The starting design was a 117-residue nanobody modelled against a helix-turn-helix domain protein from an unclassified Pelotomaculum. All structures and outcomes here are computational, predicted rather than measured in an experiment.

Target sequence: MPERAILKKHREKLGLTQQQVADIASINIRQYQRFESGERRISGTSFRIGAAIADILELDVHELVYNHTVEAYLKEKKEMERLKNQSEEE

Starting nanobody: EVQLVESGGGLVQPGGSLRLSCAASGGSSSLSLVGWFRQAPGKEREFVAAINEALGGTAYADSVKGRFTISADNSKNTAYLQMNSLKPEDTAVYYCAKFSSFGGSDWGQGTLVTVSS

Folding the sequences together gives this model.
Amino acid sequence: MPERAILKKHREKLGLTQQQVADIASINIRQYQRFESGERRISGTSFRIGAAIADILELDVHELVYNHTVEAYLKEKKEMERLKNQSEEE
Amino acid sequence: EVQLVESGGGLVQPGGSLRLSCAASGGSSSLSLVGWFRQAPGKEREFVAAINEALGGTAYADSVKGRFTISADNSKNTAYLQMNSLKPEDTAVYYCAKFSSFGGSDWGQGTLVTVSS
Repeated sequence: MPERAILKKHREKLGLTQQQVADIASINIRQYQRFESGERRISGTSFRIGAAIADILELDVHELVYNHTVEAYLKEKKEMERLKNQSEEE
Repeated sequence: EVQLVESGGGLVQPGGSLRLSCAASGGSSSLSLVGWFRQAPGKEREFVAAINEALGGTAYADSVKGRFTISADNSKNTAYLQMNSLKPEDTAVYYCAKFSSFGGSDWGQGTLVTVSS
């Protein structure tokens, strides 16, 4: 599951609007929306803001940043290898 | 281990006020990021208010905006929810929760607020 979808899932589980998350994190709503659109990653913002968003959404910031990022990379690498093998069979 | 205990609920008439408290006990606890949620009978739990003291942020559900105020006193490890102009639709069990970047949150037993004439 990509980071943007994890953020959205946890926000909706808590019944929070994007505006409410932005307000609690003391950032502009457009800054928050960049995370849920995938335009920006938690790892690409200040640690203070990233940790606040993870706390608000009840996410482990280390798992969000490291495990998801590494997992997503490995998953993409496996997918590219699978498509390459499929092309050779055709 | 941190425990959160809600208090201050009760029966109040429409238009009345109550102040809920959320006290943290045990361990090295901090209430820098705390939220209040409520659950009415037969309904899903809904967000009420949250405060982030480290960053100075607050948020409220639209249904309580202008009537409820969240605050915290870190010297007492206590957060408060001041509820004014109470309406029958505010009747619910109110829960406080400490948000954490290590996942999961412990919900207290809640404190019942009944608004009835």

Residues are numbered sequentially along each chain, without an antibody numbering scheme. The nanobody's framework residues Phe37 and Phe47 lay against target Leu14, Leu16 and Gln20. In CDR2, Ala50, Asn52 and Ala59 gathered around target Ile24, while Leu55 reached target Ala25 and Arg48. Leu33 in CDR1 and Phe99 in CDR3 both met target Ile56, and CDR3 serines hydrogen-bonded to the target's acidic stretch from Asp55 to Asp60.

All replacements were made in the nanobody, each time on the baseline, the best design so far.

## Variant 1: CDR2 and CDR3

With p.Gly56Leu and p.Phe99Ser, the ranking was essentially unchanged, and the baseline stayed. Leu56, like glycine, only grazed target Ser26. Position 99 exchanged contact with target Ile56 for Asp55, and binder Phe102 took over from Phe37 against target Leu14. These rearrangements may have offset the missing ring.

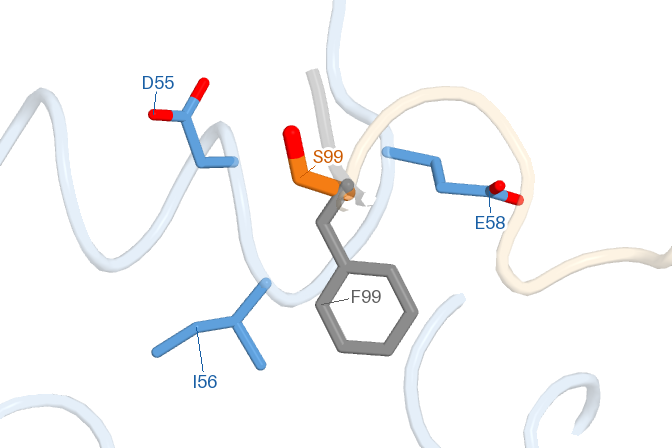
Position 99 in p.Phe99Ser, old side chain gray and new orange, with target Asp55, Ile56 and Glu58 in blue. Each close-up shows one of several predicted models, with close polar atoms joined by dashes; a bond that most other predictions lack is treated as absent in the text.

## Variant 2: Positions 52, 57 and 104

The combination p.Asn52Thr, p.Gly57Pro and p.Gly104Tyr was strongly disfavored by the calculation, and no reliable complex emerged. Asn52 had hydrogen-bonded to the backbone of target Ile24, and the Gly57 backbone to target Ser26. Threonine is shorter and proline restricts the backbone, but neither can be separated from the bulk added at 104, near target Glu58.

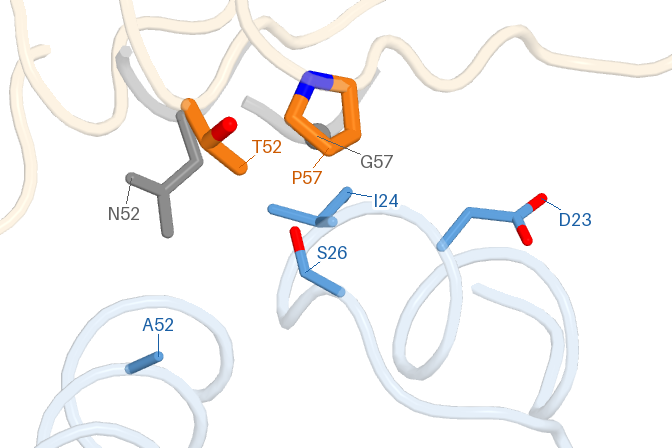
p.Gly57Pro and p.Asn52Thr with target Asp23, Ile24, Ser26 and Ala52.

## Variant 3: Along CDR2

Together, p.Asn52His, p.Gly56Pro and p.Thr58Ile ranked higher and became the baseline. His52 lost the asparagine's hydrogen bond and only brushed target Ile24 and Ala52, while position 58 stayed peripheral. Backbone bonding to target Ser26 passed from binder residues 55 and 57 to Pro56, and Leu55 now rested against that serine. A better-seated loop is plausible, though no single replacement can be credited.

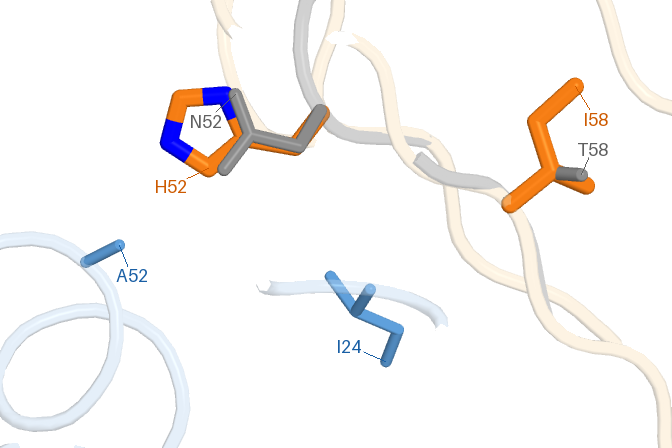
p.Asn52His and p.Thr58Ile with target Ile24 and Ala52.

## Variant 4: Positions 50, 55 and 58

Introducing p.Ala50Arg, p.Leu55Tyr and p.Ile58Glu was predicted to diminish binding sharply, leaving no trustworthy pose. Arginine put a charge where alanine had met hydrophobic target Ile24, tyrosine enlarged the residue beside target Arg48, and glutamate added an acid near target Asp23. Any of these could have contributed.

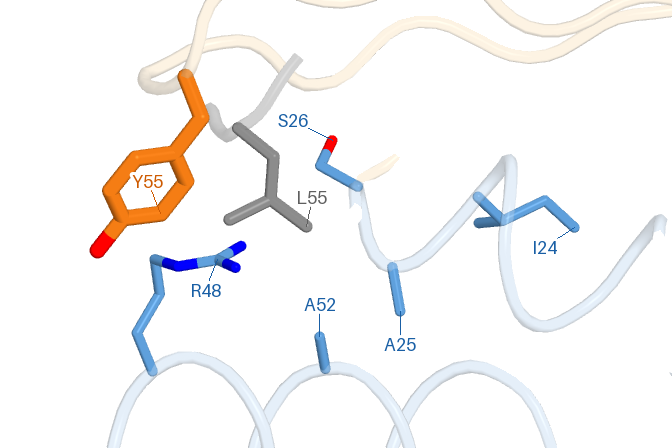
p.Leu55Tyr with target Ile24, Ala25, Ser26, Arg48 and Ala52.

## Variant 5: Positions 50, 58 and 101

The set p.Ala50Val, p.Ile58Leu and p.Ser101Gln ranked far lower and could not be placed with confidence. Of the original residues, only Ala50 had made firm contact, with target Ile24; Ser101 by now merely skimmed target Asp55. The old contacts do not explain so large a drop.

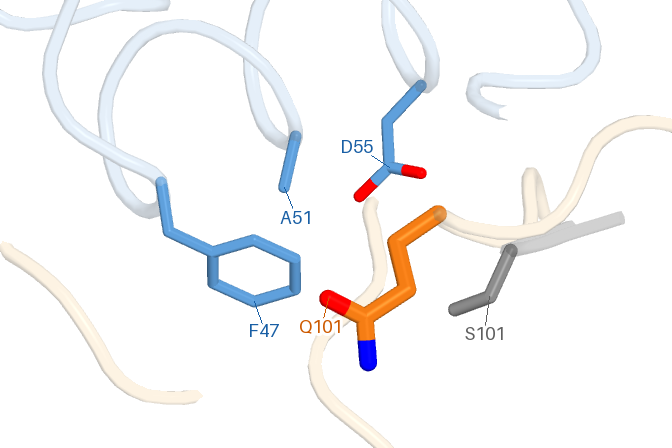
p.Ser101Gln with target Phe47, Ala51 and Asp55.

## Variant 6: Within CDR3

The pair p.Ser101Gly and p.Phe102Gly was favored by the calculation and carried forward. Both positions had only marginal contact before and after, 101 with target Asp55 and 102 around target Asp60. Removing side chains that contributed little may have let the loop settle against the target backbone.

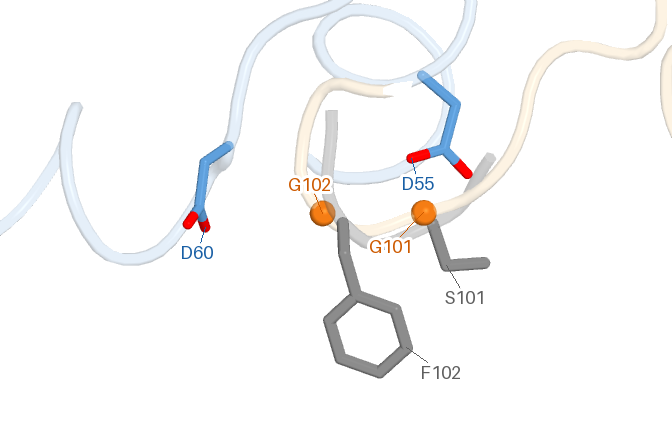
p.Ser101Gly and p.Phe102Gly with target Asp55 and Asp60.

## Variant 7: Position 99

On its own, p.Phe99Tyr was computed to be highly unfavorable. In this baseline, Phe99 lay against target Leu14 and Glu58. Tyrosine kept Glu58, met Asp55 and hydrogen-bonded to the Leu59 backbone, but left Leu14. The new polar bond apparently could not repay the lost hydrophobic contact.

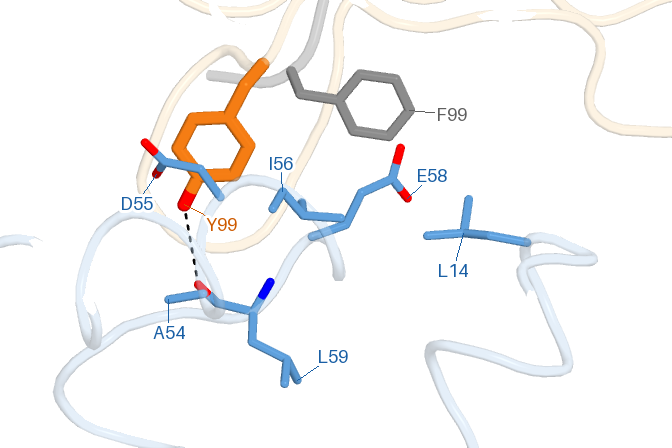
p.Phe99Tyr with target Leu14, Ala54, Asp55, Ile56, Glu58 and Leu59.

## Variant 8: Position 57

The single replacement p.Gly57Phe ranked much lower, with no dependable binding mode. Gly57 had only lightly touched target Asp23 and Ile24. The site may lack room for a ring, or the loop may need a backbone shape that glycine adopts easily.

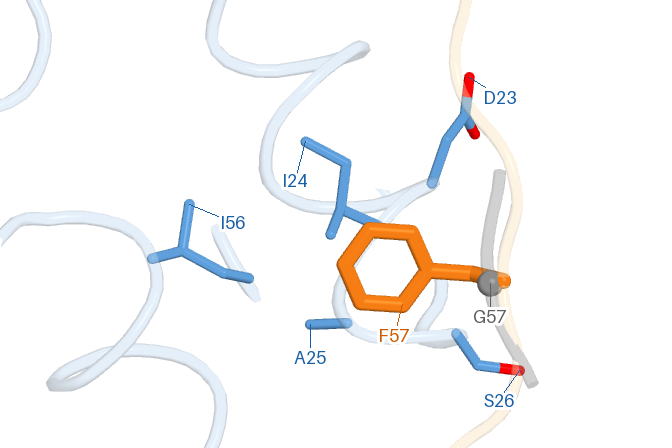
p.Gly57Phe laid onto the earlier design's pose, with target Asp23, Ile24, Ala25, Ser26 and Ile56.

## Variant 9: Position 99 again

The calculation heavily disfavored p.Phe99Ile. Isoleucine retained target Glu58 but, like tyrosine, lost Leu14. Binder Gly101 and Gly102 gained backbone hydrogen bonds, while Leu55 and Ser105 each lost some packing. Hydrophobicity alone seemed insufficient: this baseline probably depended on phenylalanine's shape and reach.

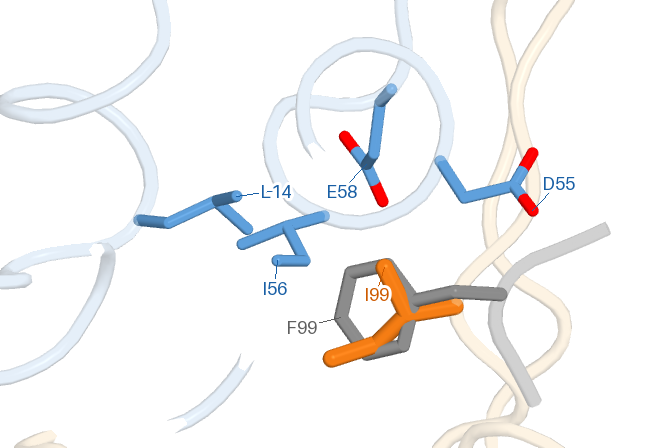
p.Phe99Ile with target Leu14, Asp55, Ile56 and Glu58.

## Variant 10: All three CDRs

Combining p.Leu33Phe, p.Ala59Glu and p.Ser105Glu was predicted to diminish binding greatly, and the pose became uncertain. Leu33 had contacted target Asp55 and Ile56, Ala59 had fitted against target Gln20 and Ile24, and Ser105 had hydrogen-bonded to target Glu58. Crowding at the first two sites and charge repulsion at the third are all possible causes.

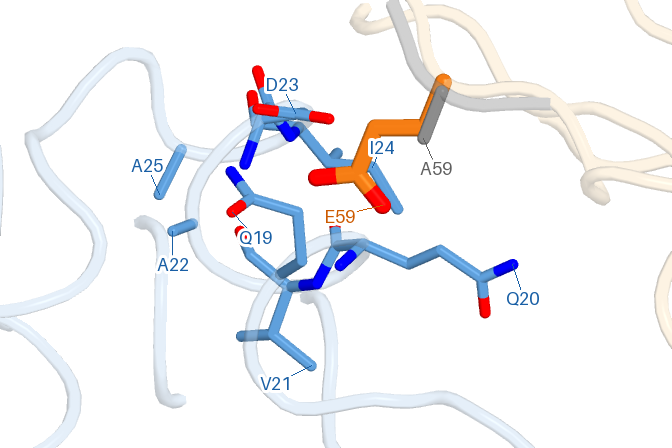
p.Ala59Glu laid onto the earlier design's pose, with target residues Gln19 through Ala25.

## Variant 11: Position 56

The replacement p.Pro56Ala ranked about level with the baseline and was not retained. The backbone hydrogen bond to target Ser26 moved from position 56 back to binder Leu55, which gave up its packing on that serine. The loop evidently had more than one way to hold Ser26.

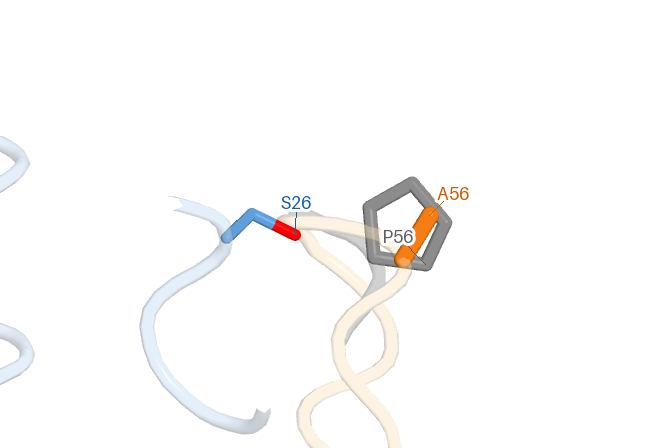
p.Pro56Ala with target Ser26.

## Variant 12: Positions 102 and 103

With p.Gly102Ile and p.Gly103Gln, the design fell far down the ranking. Ile102 gained contact with target Asp60, but Gln103 lost the backbone-to-backbone hydrogen bond between Gly103 and target Leu59. Binder Ser105 also stopped packing against target Glu58. The added side chains may have hindered the loop's close approach.

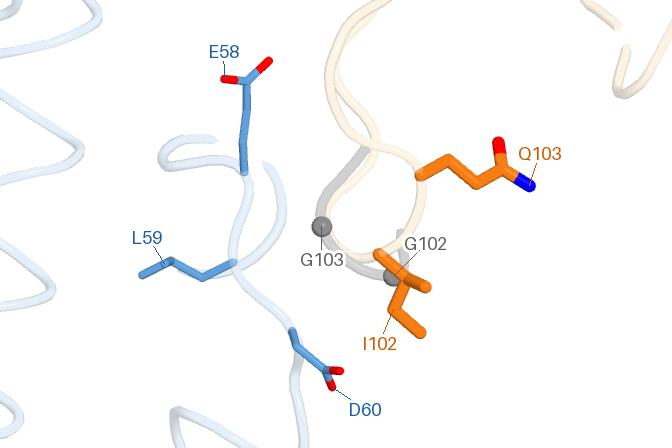
p.Gly102Ile and p.Gly103Gln with target Glu58, Leu59 and Asp60.

## Variant 13: Positions 55 and 100

Pairing p.Leu55Ala with p.Ser100Arg was computed to be roughly neutral, so the baseline stood. Alanine kept target Ala25 and traded packing on Ser26 and Arg48 for a backbone hydrogen bond to Arg48. Binder His52 settled against target Ala52, perhaps compensating. Despite its positive charge, Arg100 engaged target Asp55 no more than serine had.

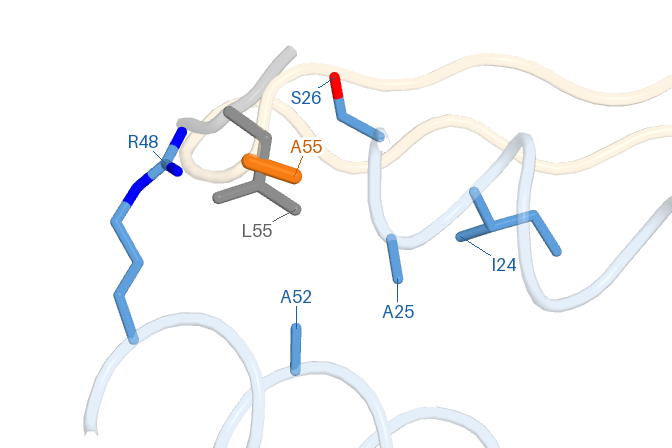
p.Leu55Ala with target Ile24, Ala25, Ser26, Arg48 and Ala52.

## Variant 14: CDR1 and CDR3

The trio p.Leu33Met, p.Phe99Tyr and p.Gly102Asn was markedly disfavored. Met33 kept target Ile56 and exchanged Asp55 for Ile24, while Asn102 remained peripheral. Tyr99 again lost target Leu14. Since tyrosine alone had been very costly, the other two replacements could not be judged.

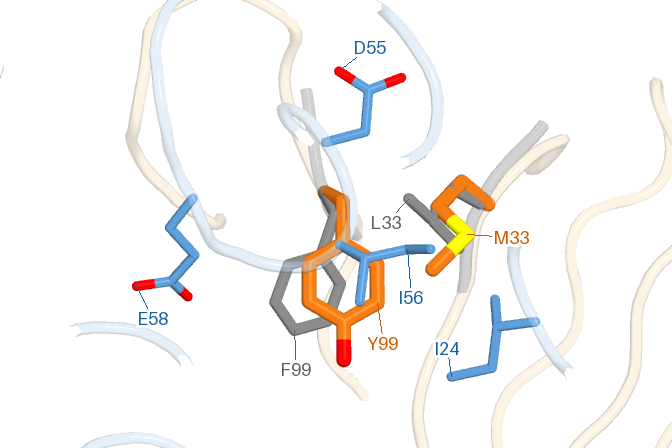
p.Phe99Tyr and p.Leu33Met, the old binder laid onto the new pose, with target Ile24, Asp55, Ile56 and Glu58.

## Variant 15: Positions 55, 100 and 103

A design carrying p.Leu55Ile, p.Ser100Asp and p.Gly103Arg ranked lower. Ile55 added target Ala52 to leucine's contacts, and Asp100 stayed at the fringe of target Asp55. Arg103 lost the bond to target Leu59, although binder Gly102 picked it up. Binder His52 gained a hydrogen bond to target Asp55, but Pro56 lost its bond to target Ser26 and Ser105 its packing on target Glu58. These mixed changes identify no single cause.

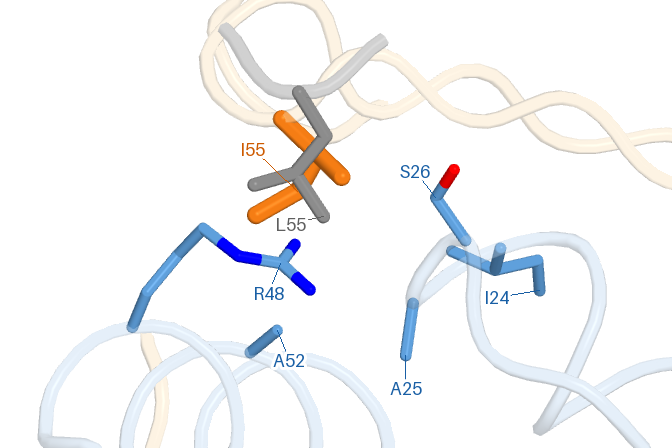
p.Leu55Ile with target Ile24, Ala25, Ser26, Arg48 and Ala52.

## Variant 16: Position 50

Alone, p.Ala50Met was predicted to boost binding and became the baseline. Both residues contacted target Ile24, so the gain involved no new partner. Methionine's long, flexible, uncharged side chain probably covered that hydrophobic surface more fully.

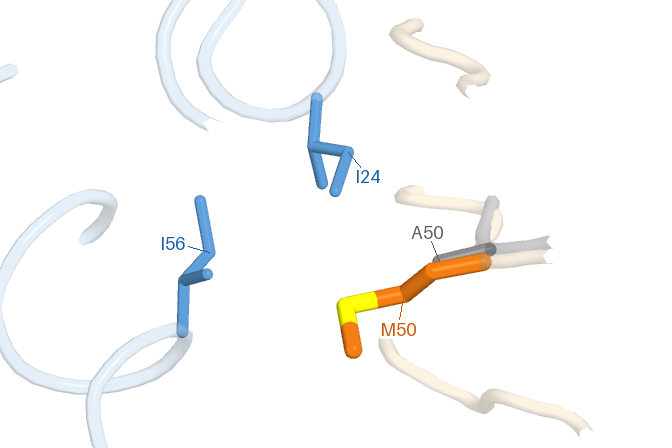
p.Ala50Met with target Ile24 and Ile56.

## The resulting design

The best design carried p.Ala50Met, p.Asn52His, p.Gly56Pro, p.Thr58Ile, p.Ser101Gly and p.Phe102Gly. It ranked far above the start, with a confidently predicted interface.

Final nanobody: EVQLVESGGGLVQPGGSLRLSCAASGGSSSLSLVGWFRQAPGKEREFVAMIHEALPGIAYADSVKGRFTISADNSKNTAYLQMNSLKPEDTAVYYCAKFSGGGGSDWGQGTLVTVSS

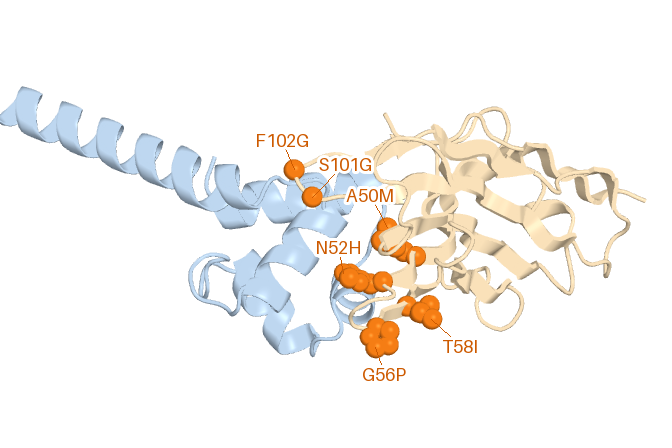
The final complex, target pale blue and binder pale orange, with side chains that differ from the start as orange spheres.

## What the predictions favored

The calculations favored nonpolar cover for the target's hydrophobic residues: binder Met50 and Ala59 on Ile24, Leu33 on Ile56, Phe47 on Leu16, and Phe37 and Phe99 on Leu14. Polar anchoring came from the backbones of binder Tyr60 and Pro56, bonded to target Gln20 and Ser26, and from Ser105, bonded to target Glu58. Positions 55 and 56 could accommodate alanine.

Near the target's acidic stretch, the predictions favored glycines at binder positions 101 to 103, although these were never tested singly. The clearest things to avoid were a bulky ring at 57 and, once CDR3 was rich in glycine, tyrosine or isoleucine at 99. Charges at 50, 59 and 105 appeared only in disfavored combinations and remained suspect. Overall, the modelled interface rewarded well-fitted hydrophobic side chains and loops able to lie close to the target.